User: The target is an ester cyclase from an unclassified Devosia.

Target sequence: MTDELLKQFYLHYIQAANARDFSAIADLISPDVTINGRSYRRDDVVDSLKSIVQAVPDFTWEVEELFVDDDRIAARLRDTGTPGQTWLGLESTGCRVDFTEFASYRIRDSRFAEMWFLMDYQAIARQLGVLP

Starting nanobody, numbered sequentially: QVQLVESGGGSVQAGGSLRLSCAASGSISGFNLTGWYRQAPGKQRELVAAIFSGDITSYADFVKGRFTISRDNAKNTVYLQMNSLKPEDTAVYYCKAYKNRDGLFIDEAEYWGQGTQVTVSS

A model of the two together, with the target as the first chain:
């Protein structure tokens, strides 16, 4: 897959997530996928995304930087939304979150085979008023 | 599976001190949040103090420097030192430990203790 095709693959994935098109998302994930070095199934990833938008109905992923090399994708995202229920063990307070996510991926057979995520949990906690 | 057991509650006069302990049956050092909540009769449960990963601490505004949260990882125990107690601090105090699943935005574990009563007389 060319660098441009790989970038468009990732942007399509993010557009599908923002559109809550979980069927489209599932098609982009290998049946067996690794997340942060551990084995999961496709449905675990889809369920993770469903949980986010259930707790944070207006959640939005925005790609701020995108790098590709061979079968690898690296992204810096800006994630925003207002939790409407307890999320990540943190009570909803009516406050909006606006935080950075770093992610990297390996693509195999035109699907995500490896995914790595790092979210700024302390930023979320501070913005919700749980951490000053 | 982890069990949390609070102790150290009791009755005290206004201006007094109490130290709450929360003993965990297993390691909680890798948890995203470990903390203390309280619930007074007829009120919603509210955060008092929390320790996050990296030993970063947080306190509710009403604490105003009167309480100190700390952790002893060797004993799997979290403490709440409560000084300058006021009648409005009267509540059941609960210990909580929370962990998300490795970079997924999904709850992995959420544990609560049974609570310990704190009563502050005027």
């Amino acid at each position: 897959m060319t660098d441009e095709l790989l970038k468009q693959f990732y942007l399509h994935y993010i557009q599908a997530a923002n559109a809550r098109d979980f069927s489209a998302i599932a098609d982009l994930i290998s049946p067996d996928v690794t997340i942060n070095g551990r084995s999961y199934r496709r449905d675990d990833v889809v369920d993770s995304l469903k949980s986010i938008v259930q707790a944070v109905p207006d959640f939005t992923w925005e790609v701020e930087e995108l790098f590709v090399d061979d079968d690898r994708i690296a992204a810096r995202l800006r994630d925003t939304g207002t939790p409407g229920q307890t999320w990540l063990g943190l009570e909803s307070t009516g406050c909006r979150v606006d935080f950075t996510e770093f992610a990297s991926y390996r693509i195999r057979d035109s699907r995500f085979a490896e995914m790595w995520f790092l979210m700024d949990y302390q930023a979320i906690a501070r913005q919700l008023g749980v951490l000053p | 599976q982890v069990q949390l057991v609070e102790s150290g509650g009791g009755s005290v006069q206004a201006g007094g001190s109490l130290r709450l302990s929360c003993a965990a049956s297993g390691s909680i050092s890798g948890f995203n949040l470990t903390g203390w909540y309280r619930q007074a009769p007829g009120k919603q449960r509210e955060l008092v103090a929390a320790i996050f990963s990296g030993d970063i601490t947080s306190y509710a505004d009403f604490v105003k420097g009167r309480f100190t949260i700390s952790r002893d990882n060797a004993k799997n125990t979290v403490y709440l030192q409560m000084n300058s107690l006021k009648p409005e601090d009267t509540a059941v105090y609960y210990c909580k430990a929370y962990k998300n699943r490795d970079g997924l935005f999904i709850d992995e574990a959420e544990y609560w203790g049974q609570g310990t009563q704190v009563t502050v007389s005027s």

Expert: All structures and shifts in binding discussed here are computed predictions, with no measurement to confirm them.

User: What does S58W/Y98V do in the nanobody?

Expert: It makes binding far less likely, by the model. In the starting binder, S58 in CDR2 hydrogen-bonds to the backbone of target V130 and rests against L131, while Y98 in CDR3 lies on target L88 and G89. The variant cannot be placed reliably, so neither change can be singled out. The starting design remains the template, the best design so far.

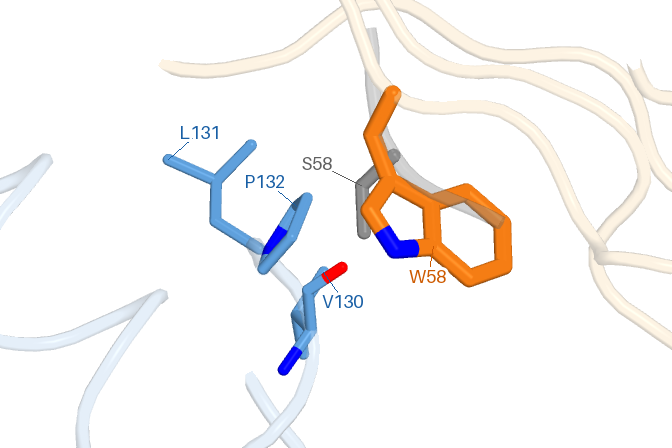
S58W near target V130, L131 and P132, with the old side chain gray, the new one orange and target residues blue. The close-ups each come from a single predicted structure, whose polar contacts are dashed; a bond that most other predictions lack is treated as absent in the text.

User: What about N100M?

Expert: N100M outperforms the template in silico and is carried forward. This CDR3 asparagine only grazes target Y121, whereas methionine settles against both Y121 and L88. A longer, nonpolar side chain probably suits these hydrophobic neighbors. Binder R101 also leaves target Y40 and approaches the like-charged R38, which apparently does not cancel the gain.

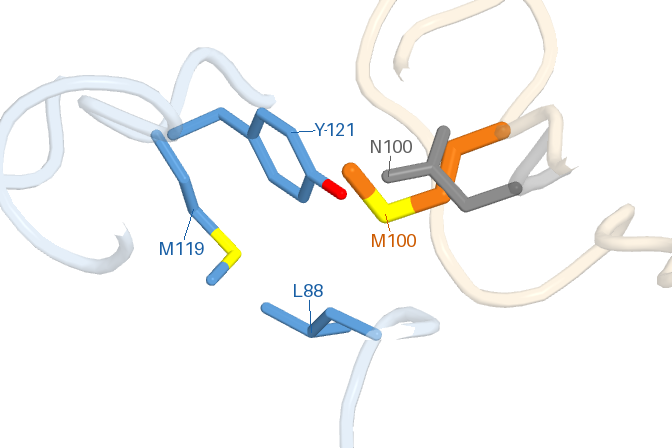
N100M beside target L88, M119 and Y121.

User: How does D107I fare?

Expert: It is strongly disfavored by the calculation and is dropped. D107 in CDR3 hydrogen-bonds to target Y40, which an isoleucine side chain cannot do. Losing that bond is a plausible cause, though the variant's placement is too uncertain to show new contacts.

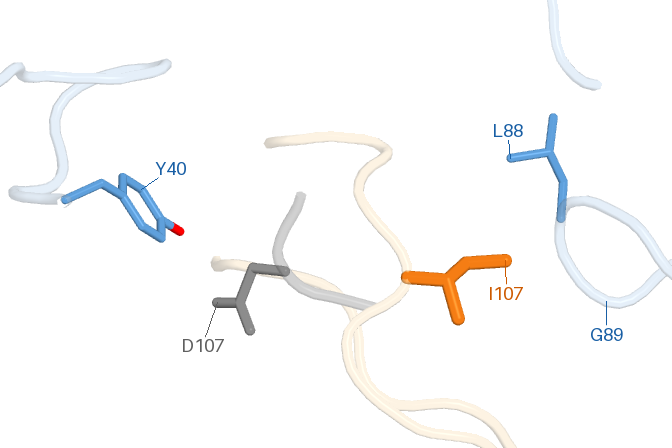
D107I overlaid on the template's pose, with target Y40, L88 and G89.

User: And S58G?

Expert: Predicted binding is about unchanged, so the template stays. Glycine gives up the serine's bond to target V130 and only brushes V130 and P132. Elsewhere, binder Y37 gains a hydrogen bond and K96 a salt bridge, both with target E91, which may offset the loss.

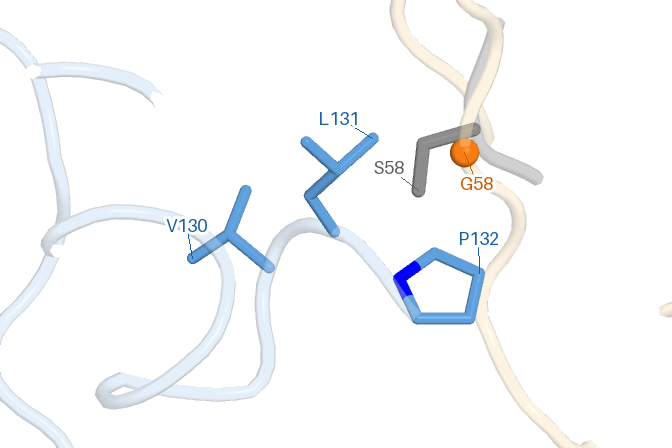
S58G beside target V130, L131 and P132.

User: What happens with S58R/R101G?

Expert: The pair performs about level with the template in silico and is not kept. Binder R58 hydrogen-bonds to the backbones of target G129 and V130, while G101 removes a positive charge near target R38, which gains a salt bridge with binder D107. However, binder L104 loses target I35 and Y40, so gains and losses may cancel.

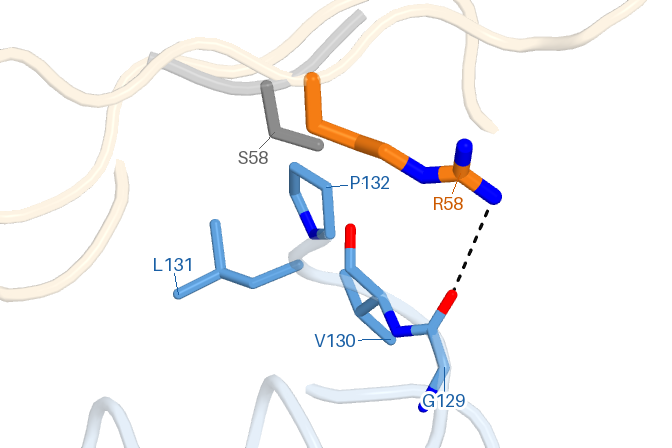
S58R with target G129, V130, L131 and P132.

User: What does L104T/F105G do?

Expert: It is predicted to boost binding, and this variant becomes the template. Before, in CDR3, L104 sits against target I35 and Y40, and F105 against target I52, L88 and M119. Afterward, T104 meets target F117, and G105 scarcely reaches L88. Shedding hydrophobic contacts does not readily explain a gain. The smaller residues may let the loop settle differently, since binder R101 also stops crowding target R38.

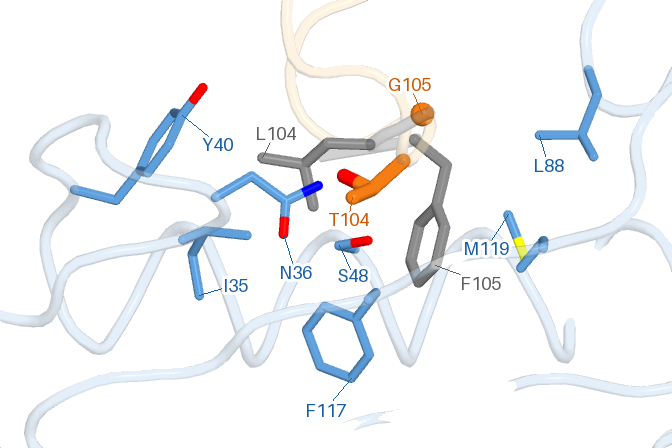
L104T/F105G among target I35, Y40, L88, F117 and M119.

User: How about S58L/Y98R?

Expert: This variant badly underperforms in silico, leaving the template in place. Leucine cannot make the serine's side-chain bond to target V130, and arginine puts a charge where binder Y98 covers target L88, G89 and Y121. No dependable complex emerges to show which matters more.

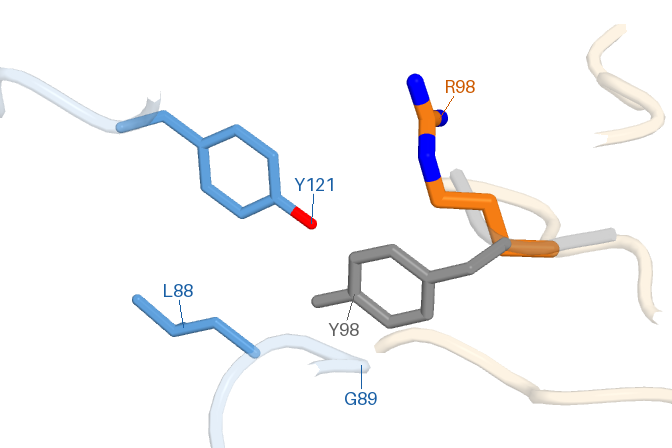
Y98R overlaid on the template's pose, with target L88, G89 and Y121.

User: And L33W/Y98S?

Expert: By the model, it is far less likely to bind, and it is set aside. L33 in CDR1 lightly touches target G89, L90 and Y121. Tryptophan might crowd that spot, while serine removes the ring of binder Y98 from the same patch. Both are inferences, as the binding geometry is unresolved.

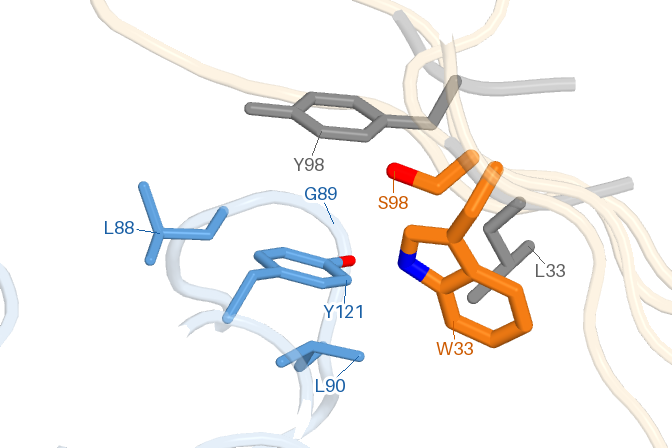
L33W/Y98S near target L88, G89, L90 and Y121.

User: What comes of Y98L/I106L?

Expert: The calculation strongly disfavors it, so the template holds. Binder Y98 lies on target L88, G89 and Y121, and I106 in CDR3 nestles against target I35, Y40 and S48. Both replacements are hydrophobic, yet the variant has no trustworthy placement. Shape may therefore matter at one or both positions.

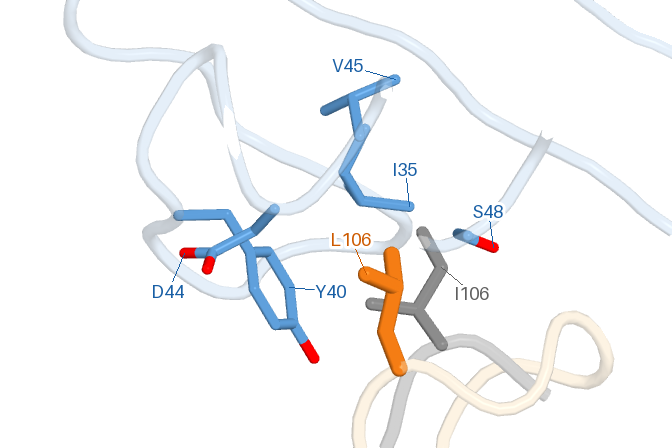
I106L among target I35, Y40, D44, V45 and S48.

User: What about E108M?

Expert: E108M is predicted to diminish binding sharply and is discarded. The CDR3 glutamate only skims target L88 and G89. Methionine makes fuller contact with L88, but binder D102 and D107 both stop resting against target Y40. The local gain may disturb the rest of the loop, though the contacts do not fully explain so large a drop.

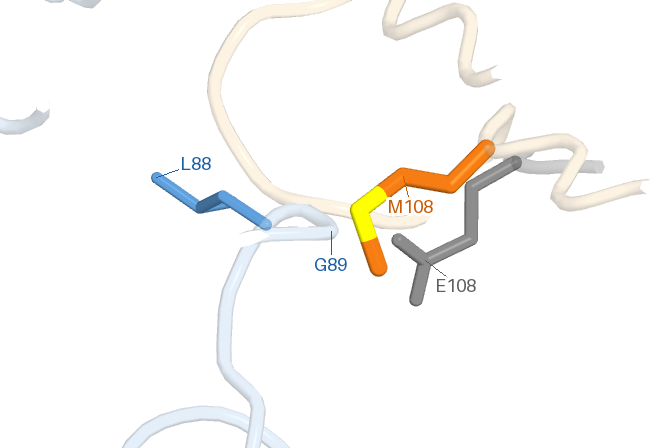
E108M beside target L88 and G89.

User: How does G54N/S58G do?

Expert: The calculation favors it, and both changes enter the template. In CDR2, G54 has no stable partner, whereas N54 hydrogen-bonds to target Q122 as binder S53 loses its bond there. G58 gives up the bond to target V130. Meanwhile, binder I106 gains target D44 and V45, and binder Y98 loses target Y121. Since S58G alone is neutral on an earlier template, N54 is the likelier contributor, but it is not tested alone.

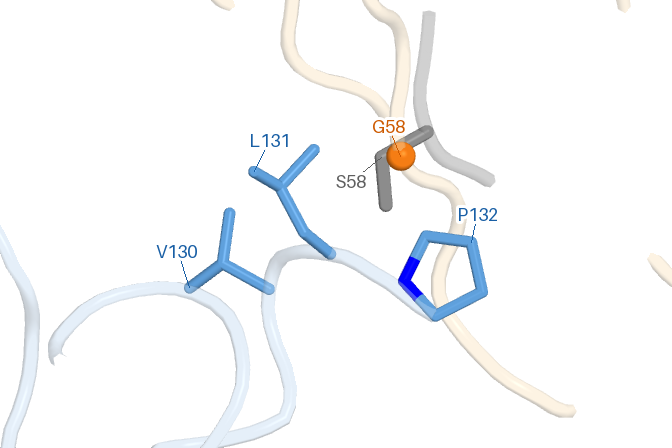
S58G next to target V130, L131 and P132.

User: What does Y98H do?

Expert: It underperforms by a wide margin in silico and is not adopted. Histidine keeps the tyrosine's contacts with target L88 and G89 and even adds a hydrogen bond to the G89 backbone. Farther along CDR3, however, D102 loses target N36 and Y40, and I106 loses target D44. Tyrosine may help position the whole loop in a way the smaller ring cannot.

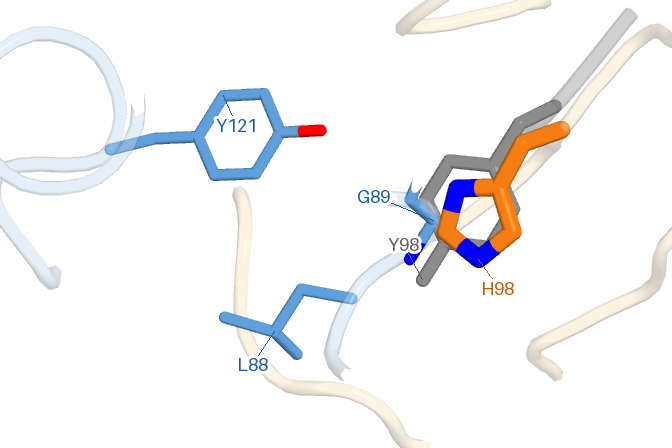
Y98H with target L88, G89 and Y121.

User: And T104L?

Expert: Restoring leucine makes the design less likely to bind, by the model, so T104 stays. The side chain trades target F117 for I35, Y40 and S48, and binder I106 loses target V45. Leucine may compete with I106 for the same surface. This suggests that threonine itself helps, at least next to binder G105.

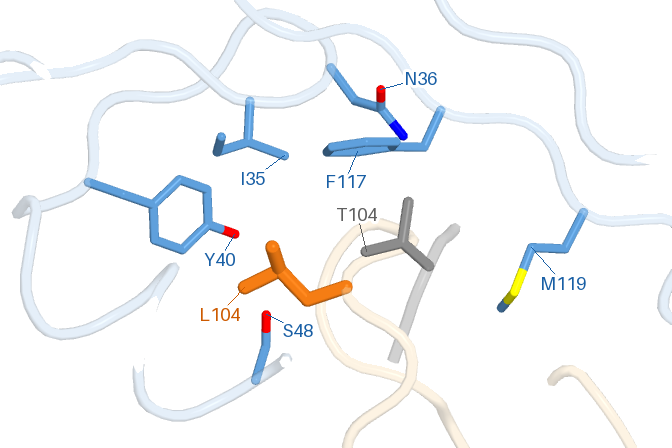
T104L among target I35, Y40, S48 and F117.

User: What happens with I56D?

Expert: I56D is predicted to boost binding and joins the template. The CDR2 isoleucine leans on target L131. Aspartate keeps that contact and adds a salt bridge to target R126, while binder F52 gains contact with target L90. Pairing with the nearby positive charge is the likely benefit.

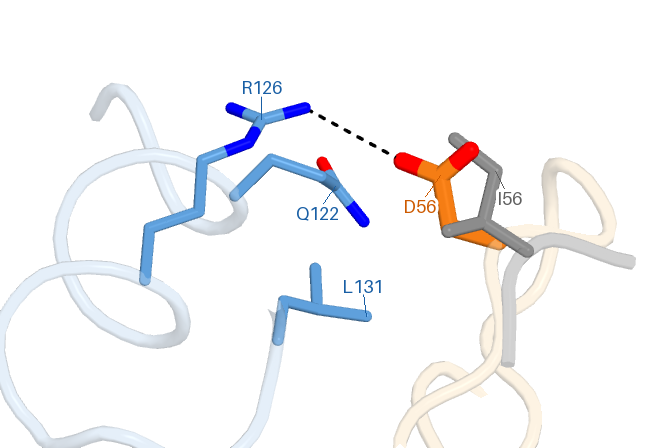
I56D near target Q122, R126 and L131.

User: How about I106S?

Expert: The calculation neither favors nor disfavors it, and the template keeps I106. Isoleucine contacts target I35, Y40, D44 and S48, whereas serine concentrates on S48, hydrogen-bonding to its side chain and backbone. Those bonds may make up for the lost nonpolar contact.

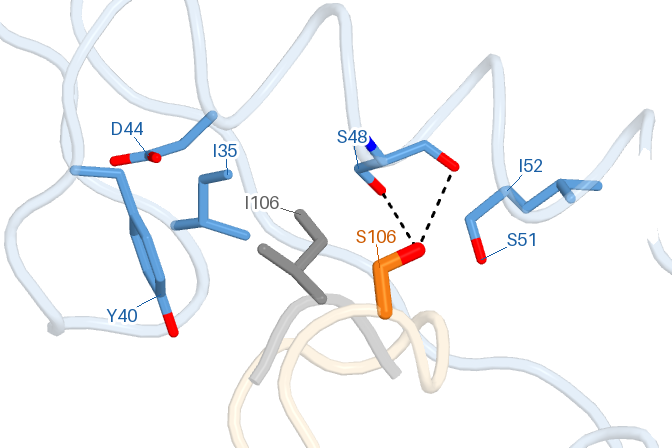
I106S with target I35, Y40, D44 and S48.

User: What does Y98R do by itself?

Expert: Binding becomes far less likely, by the model, and the template is unchanged. Tyrosine lies on target L88 and G89, while the arginine variant finds no convincing placement. A flexible, charged chain is probably a poor substitute for the ring, and this change could be enough to account for the S58L/Y98R result.

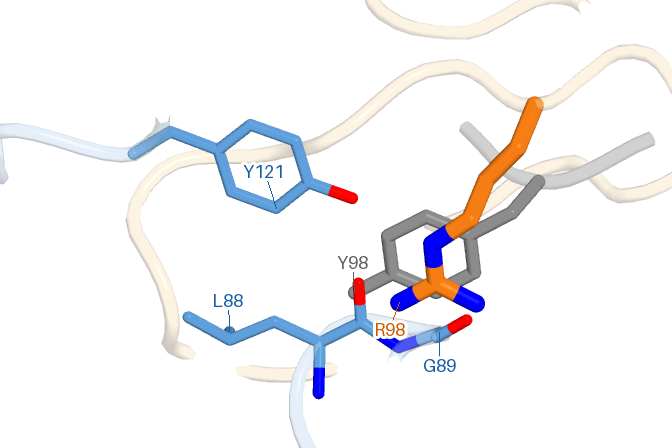
Y98R beside target L88, G89 and Y121.

User: Which design comes out best overall?

Expert: The one carrying G54N/I56D/S58G/N100M/L104T/F105G, which far outperforms the start in silico and has a confidently predicted interface.

Its sequence: QVQLVESGGGSVQAGGSLRLSCAASGSISGFNLTGWYRQAPGKQRELVAAIFSNDDTGYADFVKGRFTISRDNAKNTVYLQMNSLKPEDTAVYYCKAYKMRDGTGIDEAEYWGQGTQVTVSS

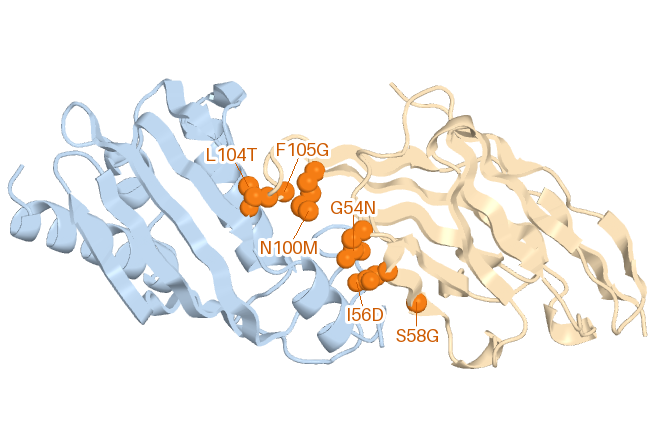
The final complex, with the target pale blue, the binder pale orange and side chains that differ from the start as orange spheres.

User: What does this target want from a binder?

Expert: The predictions favor aromatic and nonpolar side chains on its hydrophobic surface: binder F52 against target L90, Y121, A125, V130 and L131, binder Y98 on target L88 and G89, and binder M100 on target Y121.

Around these, they favor matched charges and hydrogen bonds. Binder D56, K96 and D107 pair with target R126, E91 and R38, respectively. Binder Y37, D107 and the D102 backbone hydrogen-bond to target E91, Y40 and N36, in that order. A small threonine at binder position 104, beside G105, is preferred to leucine. N54 is favored together with G58, although its bond to target Q122 is not among the final contacts.

Binder position 58 tolerates serine or glycine, and 106 isoleucine or serine. The predictions argue against swapping the acidic D107 or E108 for hydrophobic residues, and above all against replacing Y98, since every variant that does so is strongly disfavored.